# Side-chain changes in a minibinder against a LicD family protein

The target was a LicD family protein from Sellimonas intestinalis.

Target sequence: MREITELKELQKIELEMLQEIDKICRHYHIRYYLAGGTLLGAVRHQGFIPWDDDIDIAMPREDYEQFIKIMSHKKHPIYKLLAIECTKGYPYTFAKVVDTRTRLVEEIGKDLHQMGVFIDIFPIDGMGNQKEKAMQRLMKIIRLRSRIWEAALKKR

Starting binder sequence: SPKEEFAEFVVAVLAKAIEEGEEEDFKAFIKSGWLQKIFKLTLEQVEELIEALENKDPEAFRKVLQ

Backbone model:
């Protein structure tokens, strides 16, 4: 198990994990969206904001549920799914995908001690099947997230 | 306190969403878990936030975040 001590190494591993999640989602026709700091970093073509080490994914609720079913049944050899639907004692309403080859060191600022590098996946209700309505819902939620998250950063 | 200022900001965002008829978007935001992550809420507290929103009660909402 490899301890991850540098931000750039963390970001590289997160990007590799995101690439695998993307492949799974494309294969099973699962919709997902990059959110928050991850979205801003992707727009800048560097992948990450320099001081932000989290990748956040948003999925329509239906797609989220399908993703959980797939990952819990077809267990990936490296990436483990944690979710309330399939993980005993899991305390969050959103899922985590964890790289089981790695362990995060507390000094790189992650809250989850002794856990591998992870990506968070957030379910979004009410997106429906209509592309225009789904995008409108997503944009409103992303705007709410951004406003609140920016306020949280100022308090750190 | 910084935590109280942050909670007041989130409540103000909620109040504006209620005023503009965007309760469903804010409810989806709560159920997504982003507030749970930011405030390190328990599952019970998330349910309390949803109930406060459905009752259009910003003060109940504020109490959960504090």
């Amino acid at each position: 198990m490899r301890e991850i001590t540098e931000l750039k190494e963390l970001q590289k591993i997160e990007l590799e994990m995101l690439q695998e999640i993307d492949k799974i989602c494309r294969h099973y026709h699962i919709r997902y969206y990059l959110a928050g700091g991850t979205l801003l970093g992707a727009v800048r073509h560097q992948g990450f904001i320099p001081w932000d080490d989290d990748i956040d994914i948003a999925m329509p609720r239906e797609d989220y549920e399908q993703f959980i079913k797939i990952m819990s049944h077809k267990k990936h050899p490296i990436y483990k799914l944690l979710a309330i639907e399939c993980t005993k004692g899991y305390p969050y309403t959103f899922a985590k995908v964890v790289d089981t080859r790695t362990r995060l060191v507390e000094e790189i600022g992650k809250d989850l001690h002794q856990m591998g590098v992870f990506i968070d996946i957030f379910p979004i209700d009410g997106m429906g099947n209509q592309k225009e309505k789904a995008m409108q819902r997503l944009m409103k939620i992303i705007r709410l997230r951004s406003r609140i998250w920016e306020a949280a950063l100022k308090k750190r | 306190s910084p935590k109280e200022e942050f909670a007041e900001f989130v409540v103000a965002v909620l109040a504006k969403a209620i005023e503009e008829g965007e309760e469903e978007d804010f409810k989806a935001f709560i159920k997504s878990g982003w507030l749970q992550k930011i405030f390190k809420l328990t599952l019970e507290q998330v349910e309390e936030l949803i109930e406060a929103l459905e009752n259009k009660d910003p003060e109940a909402f504020r109490k959960v975040l504090q």

All structures and binding effects described here were predicted by computation, and none was measured.

## 1. F6M+A28Y

On the matter of F6M+A28Y, predicted binding suffered, and the starting design was kept. In the binder's first helix, F6 had packed against target I148, A151 and A152, and methionine gave up A151. In the second helix, Y28 lay against target D125, G126 and R137, where alanine had made only glancing contact. Binder E5 lost its salt bridge to target K155. The added surface apparently did not offset the losses.

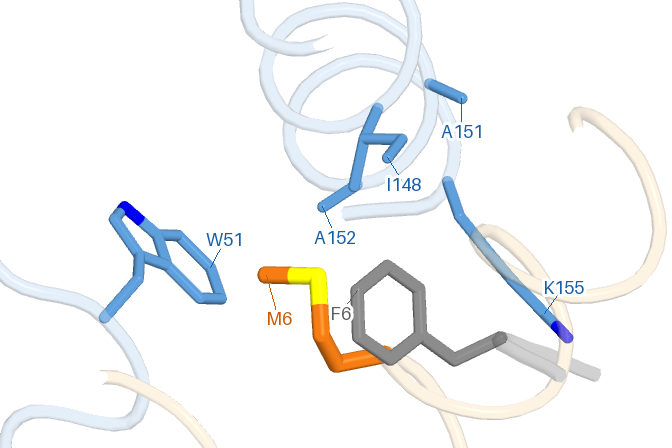
F6M near target I148, A151, A152 and K155, with the old side chain gray, the new one orange and target residues blue. Each close-up shows one of several predicted models, with close polar atoms joined by dashes; a bond that most other predictions lack is treated as absent in the text.

## 2. F6Y+K31Q

With F6Y+K31Q, predicted binding went down, and the pair was dropped. Binder Y6 rested on target A152 and K155, leaving I148 and A151. In the second helix, neutral glutamine could not keep the salt bridge from binder K31 to target D125. Either loss may have mattered.

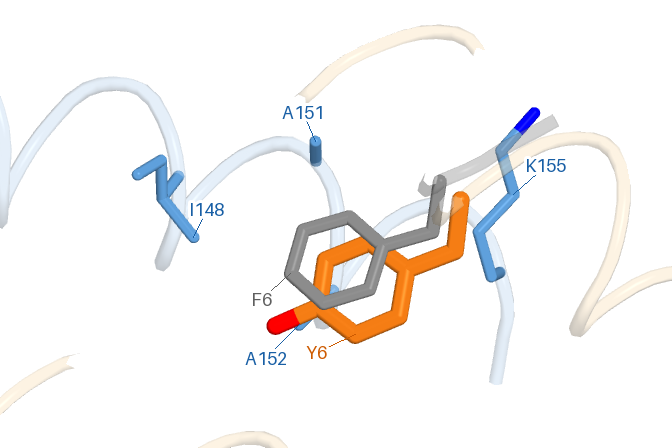
F6Y with target I148, A151, A152 and K155.

## 3. D25Q+L43P

The pair D25Q+L43P greatly worsened predicted binding and was rejected. Binder D25 had formed salt bridges with target R137 and K140, while L43, in the fourth helix, had packed against target I84, P91 and Y92. The variant could not be placed reliably on the target. Removing a complementary charge and putting proline into a helix were both plausible causes.

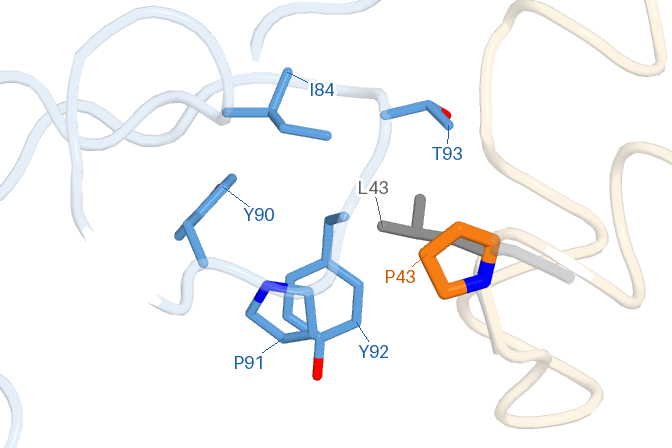
L43P laid onto the earlier design's pose, with target I84, P91, Y92 and T93.

## 4. Q36T

When Q36T was introduced, the modelled complex was far weaker, and the change was discarded. From the binder's third helix, Q36 had hydrogen-bonded to the backbone of target P91 and T93, bonded further to T93 and packed against Y92. No dependable arrangement emerged with threonine, which was probably too short to supply the bonds that glutamine's amide made to this loop.

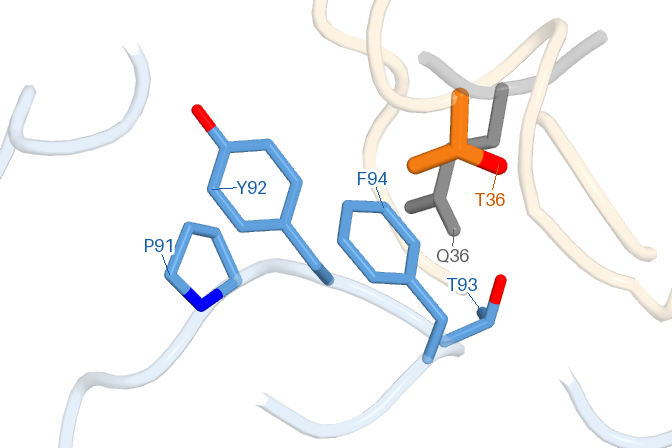
Q36T with target P91, Y92, T93 and F94.

## 5. W34L+L43H

For W34L+L43H, computed binding declined, so the starting design stood. Binder W34, in the third helix, had spanned target A35, F122, I141 and R145, and the smaller leucine retained only F122 and R145. Binder H43 kept target I84 but exchanged P91 and Y92 for T93. Losing the broad indole surface may have been costly, although it was not tested alone.

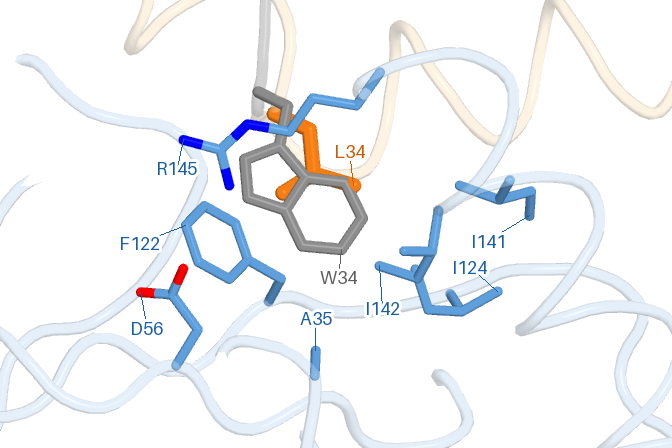
W34L with target A35, F122, I141 and R145.

## 6. K37A

With K37A, predicted binding fell steeply, and lysine was retained. Binder K37, also in the third helix, had formed salt bridges with target D54, D56 and D120 while lying against F94 and F122. Alanine kept only F94, and a new contact between binder F9 and target K155 did not compensate. The site appeared to need a long side chain that could pass the aromatic rings and bring positive charge to the aspartates.

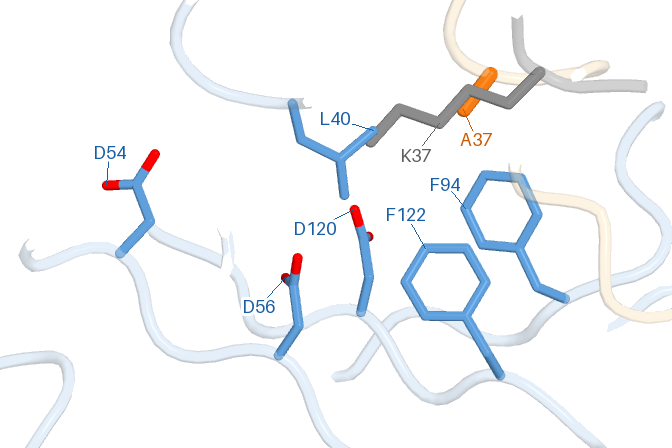
K37A with target D54, D56, F94, D120 and F122.

## 7. F6R+I38K

The pair F6R+I38K improved predicted binding and was carried forward in the best design so far. Binder R6 made no persistent contact, giving up phenylalanine's packing on target I148, A151 and A152. In the third helix, I38 had only grazed target I148, whereas K38 packed against W149. Binder A28 also gained target R137, and binder W34 lost target A35. Lysine's long chain suits an aromatic neighbor and may have helped, but neither change was isolated. Phenylalanine at position 6 was evidently dispensable.

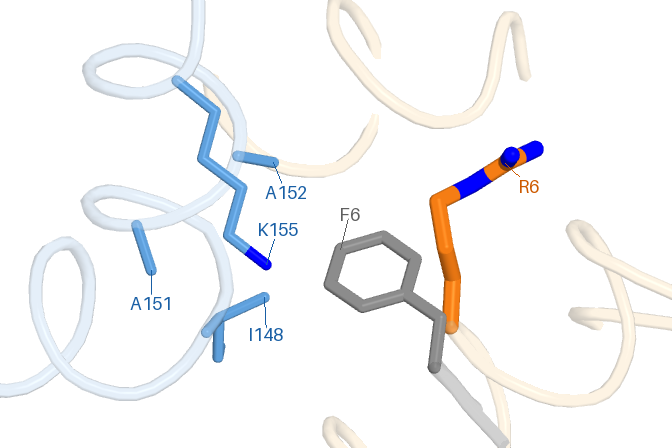
F6R with target I148, A151, A152 and K155.

## 8. F39L

When F39L was added, the modelled complex was tighter, and this became the best design so far. Neither residue at this third-helix position held a lasting contact with the target. Elsewhere, binder W34 gained packing on target A35, I124 and I141, while binder F29 lost target L144 and binder K31 lost its salt bridge to target D125. The benefit was presumably indirect, perhaps because the smaller side chain let the helix settle differently.

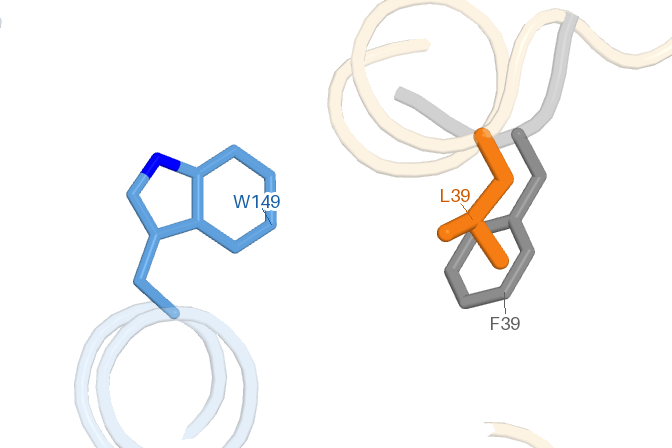
F39L with target W149.

## 9. F9G+F29L

In the case of F9G+F29L, predicted binding improved, and both changes entered the best design so far. In the first helix, F9 had packed against target A151 and K155, whereas glycine only brushed A151 and A152. In the second, L29 kept target I141 and R145 and traded I148 for L144.

Binder R6 gained target A152, binder F26 gained target I148, and binder E22 formed a salt bridge with target R147. Binder V10 lost target I148, and binder W34 lost target A35 and I124. Removing the bulky rings may have let the binder sit better along the target helix, although credit could not be divided between the changes.

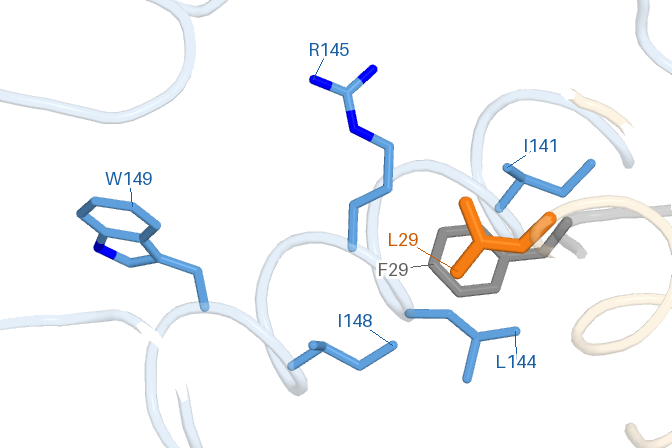
F29L with target I141, L144, R145 and I148.

## 10. L35P

With L35P, predicted binding stayed about level, and the change was not adopted. Binder L35, early in the third helix, had packed against target I148, and proline made no consistent contact. Binder L39 gained target L153, while binder R6 lost it and binder F26 lost target L144 and I148. Proline is often tolerated near the start of a helix, but the contacts did not explain why these losses cost so little.

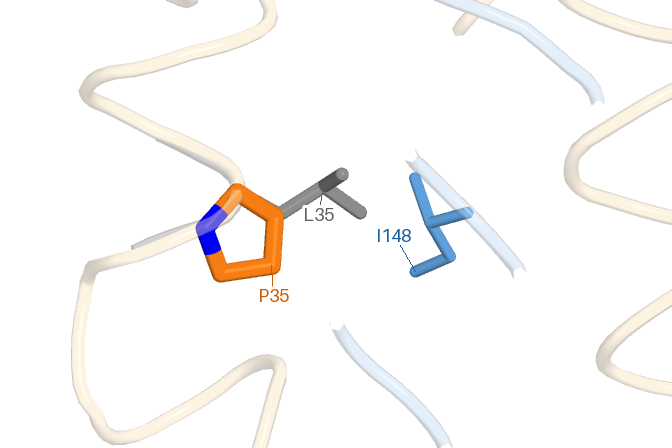
L35P with target I148.

## 11. G9E+E22R

The pair G9E+E22R sharply worsened predicted binding and was rejected. Binder E9 found no stable partner. In the second helix, E22 had formed salt bridges with target R143 and R147, whereas R22 lay near the like charge of target R137. The binder shifted, gaining contacts through its G33 and W34, but its R6 left target A152 and its V13 left target R147 and I148. Reversing a charge that faced a basic surface was a likely contributor.

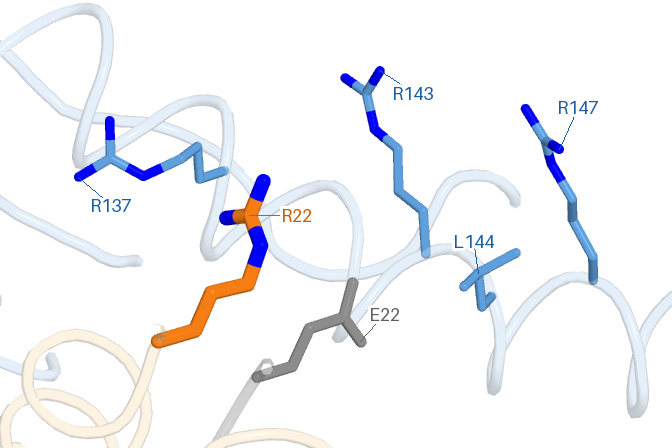
E22R with target R137, R143, L144 and R147.

## 12. L43A

When L43A was introduced, the modelled complex was about as stable, and leucine was kept. Alanine gave up packing on target I84 and Y92 and only skimmed P91. Binder D25 gained packing on target R137, while binder R6 lost target L153. Leucine's contacts thus seemed to add little, suggesting that the earlier setbacks with L43P and L43H came from the accompanying changes or from those particular side chains.

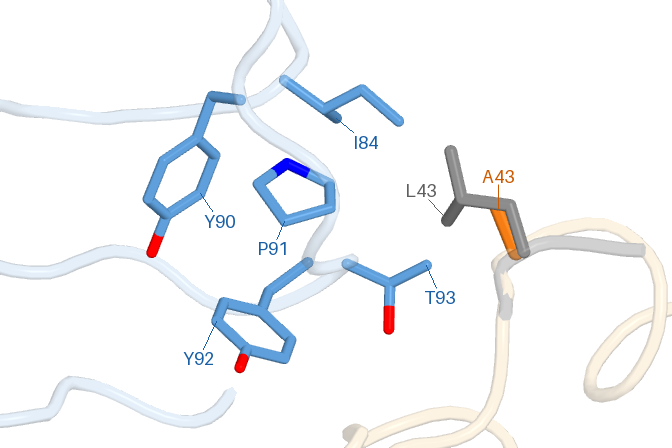
L43A with target I84, P91 and Y92.

## 13. V13N+L29A

On the matter of V13N+L29A, predicted binding suffered badly, and neither change was kept. In the first helix, N13 preserved valine's packing on target R147 and I148 and added a hydrogen bond to R147. Binder A29, however, lost leucine's packing on target L144 and R145 and scarcely reached I141. Among other rearrangements, binder W34 lost target I148, and binder R6 and K38 lost target L153. A gap at position 29 was a plausible cause, as was placing a polar amide against isoleucine.

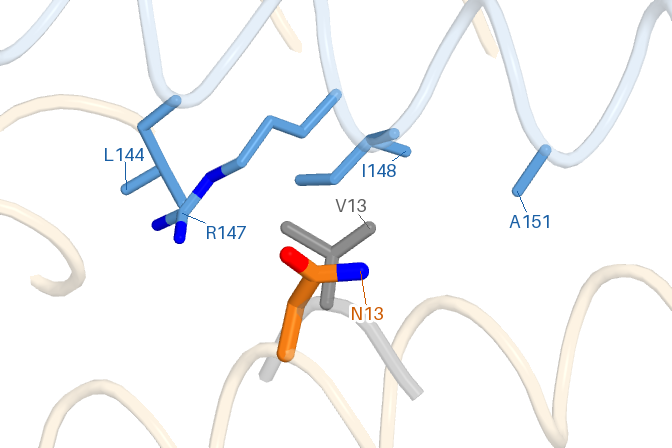
V13N with target L144, R147, I148 and A151.

## 14. V13Y+K31V

With V13Y+K31V, computed binding dropped far below that of the best design so far, which was retained. Binder Y13 did not maintain valine's contacts with target R147 and I148. Binder K31 had lain loosely near target R61, T93, P123 and D125, whereas V31 packed against M135. The binder moved, and its E20 and E22 lost their salt bridges to target R147. Tyrosine may have been too large for the space, though K31V could also have driven the shift.

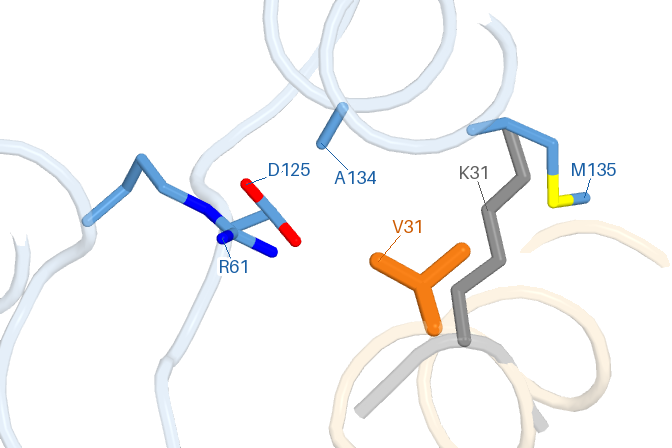
K31V with the old binder laid onto the new pose, showing target R61, D125, A134 and M135.

## 15. E24D

E24D left predicted binding essentially unchanged and was not carried forward. In the second helix, E24 had been at the edge of contact with target R137, and the shorter aspartate formed a salt bridge with it. The new pair may have added little because binder D25 already engaged that arginine.

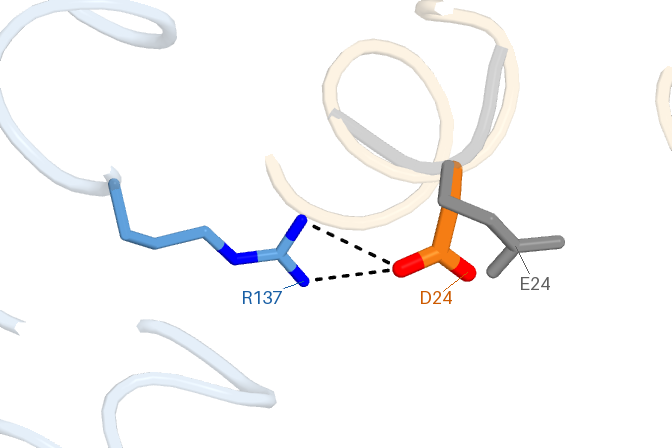
E24D with target R137.

## 16. V13A+W34K

When V13A+W34K was introduced, the modelled complex was much weaker, and the pair was discarded. Binder V13 had packed against target R147 and I148, and binder W34 against target F122, R145 and I148. The variant had no trustworthy placement. Both changes removed nonpolar surface, and lysine may also have been repelled by target R145.

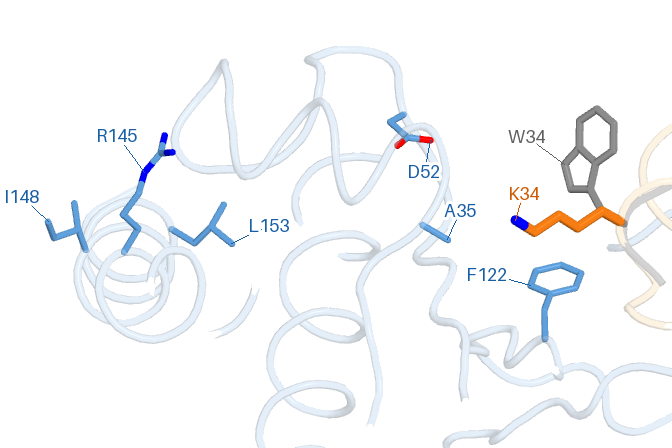
W34K with target F122, R145 and I148.

## 17. E20I+S32I

For E20I+S32I, predicted binding declined severely, so both were dropped. In the first helix, isoleucine removed the salt bridge from binder E20 to target R147. At the end of the second, I32 packed against target P123 and I124, which serine had only approached. Packing was lost between binder D25 and target K140, binder L29 and target I141, and binder W34 and target F122. The larger residue at position 32 may have pushed its neighbors away, compounding the lost charge.

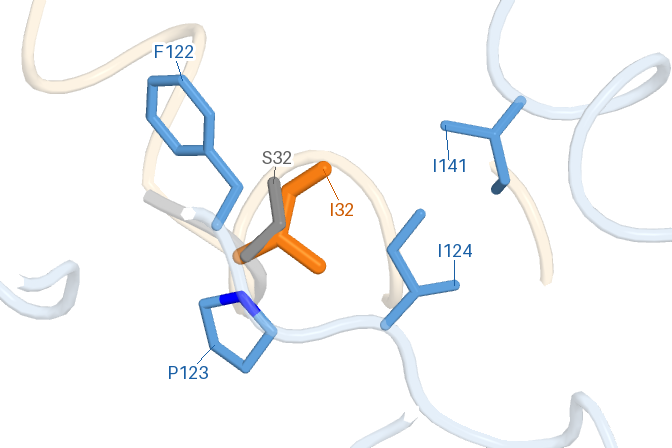
S32I with target F122, P123, I124 and I141.

## 18. L29I

With L29I, predicted binding stayed roughly the same, and leucine remained. Isoleucine kept target I141, L144 and R145 and added I148. Binder D25 exchanged packing on target K140 for a salt bridge and gained I141, while the backbone of binder G33 hydrogen-bonded to target T93. Either medium-sized aliphatic residue seemed to fill the site adequately.

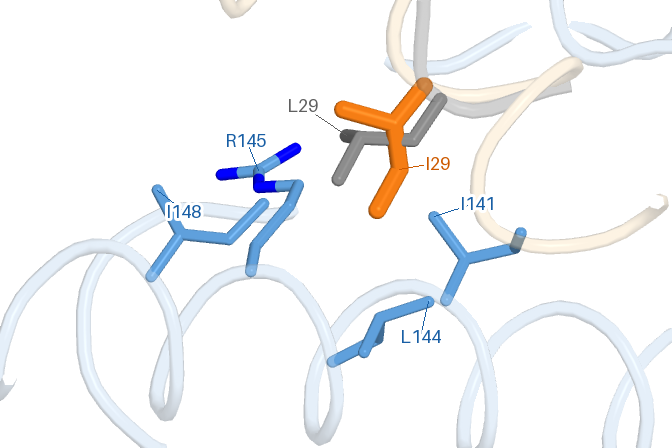
L29I with target I141, L144, R145 and I148.

## 19. K31Y+Q36F

The pair K31Y+Q36F greatly worsened predicted binding and was rejected. Binder Y31 stayed as marginal to the interface as lysine had been. Binder F36 packed against target P91, Y92 and T93 but could not form glutamine's hydrogen bonds, and binder L43 lost target P91 and Y92. Taken with Q36T, this suggested that the loop needed a well-placed polar group that packing could not replace.

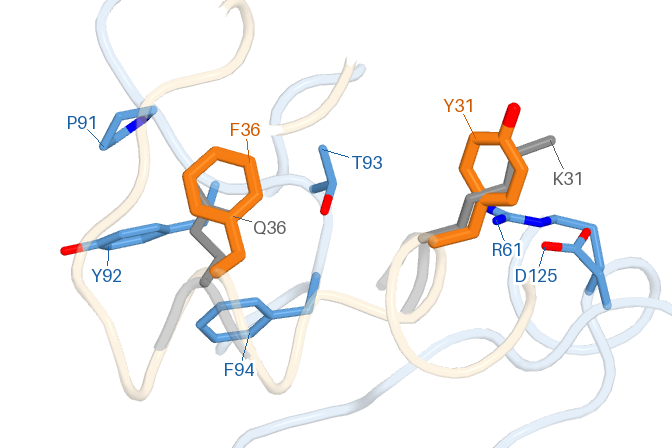
Q36F and K31Y with target R61, P91, Y92, T93 and D125.

## What the target favored

The best design overall was design 9, carrying F6R+F9G+F29L+I38K+F39L. It was predicted to bind far better than the starting design, and its interface was modelled with confidence.

Final binder sequence: SPKEERAEGVVAVLAKAIEEGEEEDFKALIKSGWLQKKLKLTLEQVEELIEALENKDPEAFRKVLQ

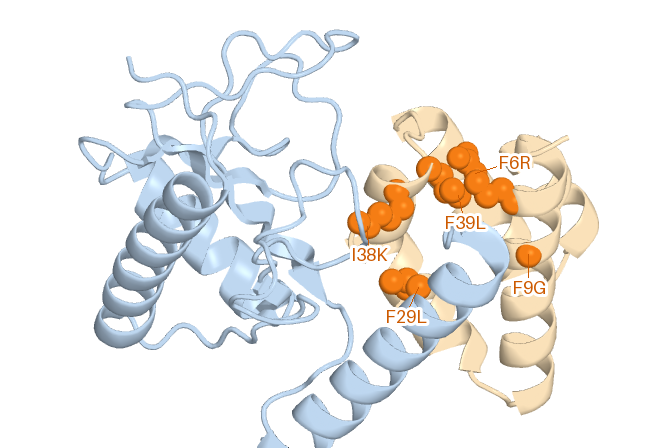
The whole final complex, with the target pale blue, the binder pale orange and side chains that differ from the start as orange spheres.

The clearest preferences lay in the binder's third helix, where single changes at Q36 and K37 were each very costly. The predictions favored glutamine at 36 for hydrogen bonds to target P91 and T93, and lysine at 37 for packing on target F94 and F122 and pairing with D56 and D120.

Evidence from paired changes pointed to a large aromatic at binder position 34, against target F122, R145 and I148, and a compact nonpolar residue such as valine at 13. Leucine or isoleucine suited position 29, facing target I141, L144 and R145. Acidic binder residues at 20, 22 and 25 complemented the basic target helix carrying R137, K140, R143 and R147. The favored design also had less bulk at binder positions 9 and 39, with R6 and K38 resting on target L153, while positions 24, 35 and 43 each tolerated a substitution.

The predictions argued against replacing Q36 or K37 and, less directly, against removing or reversing those acidic charges, shrinking W34 or L29, and crowding positions 13 or 32. Extra contacts alone did not reliably improve predicted binding.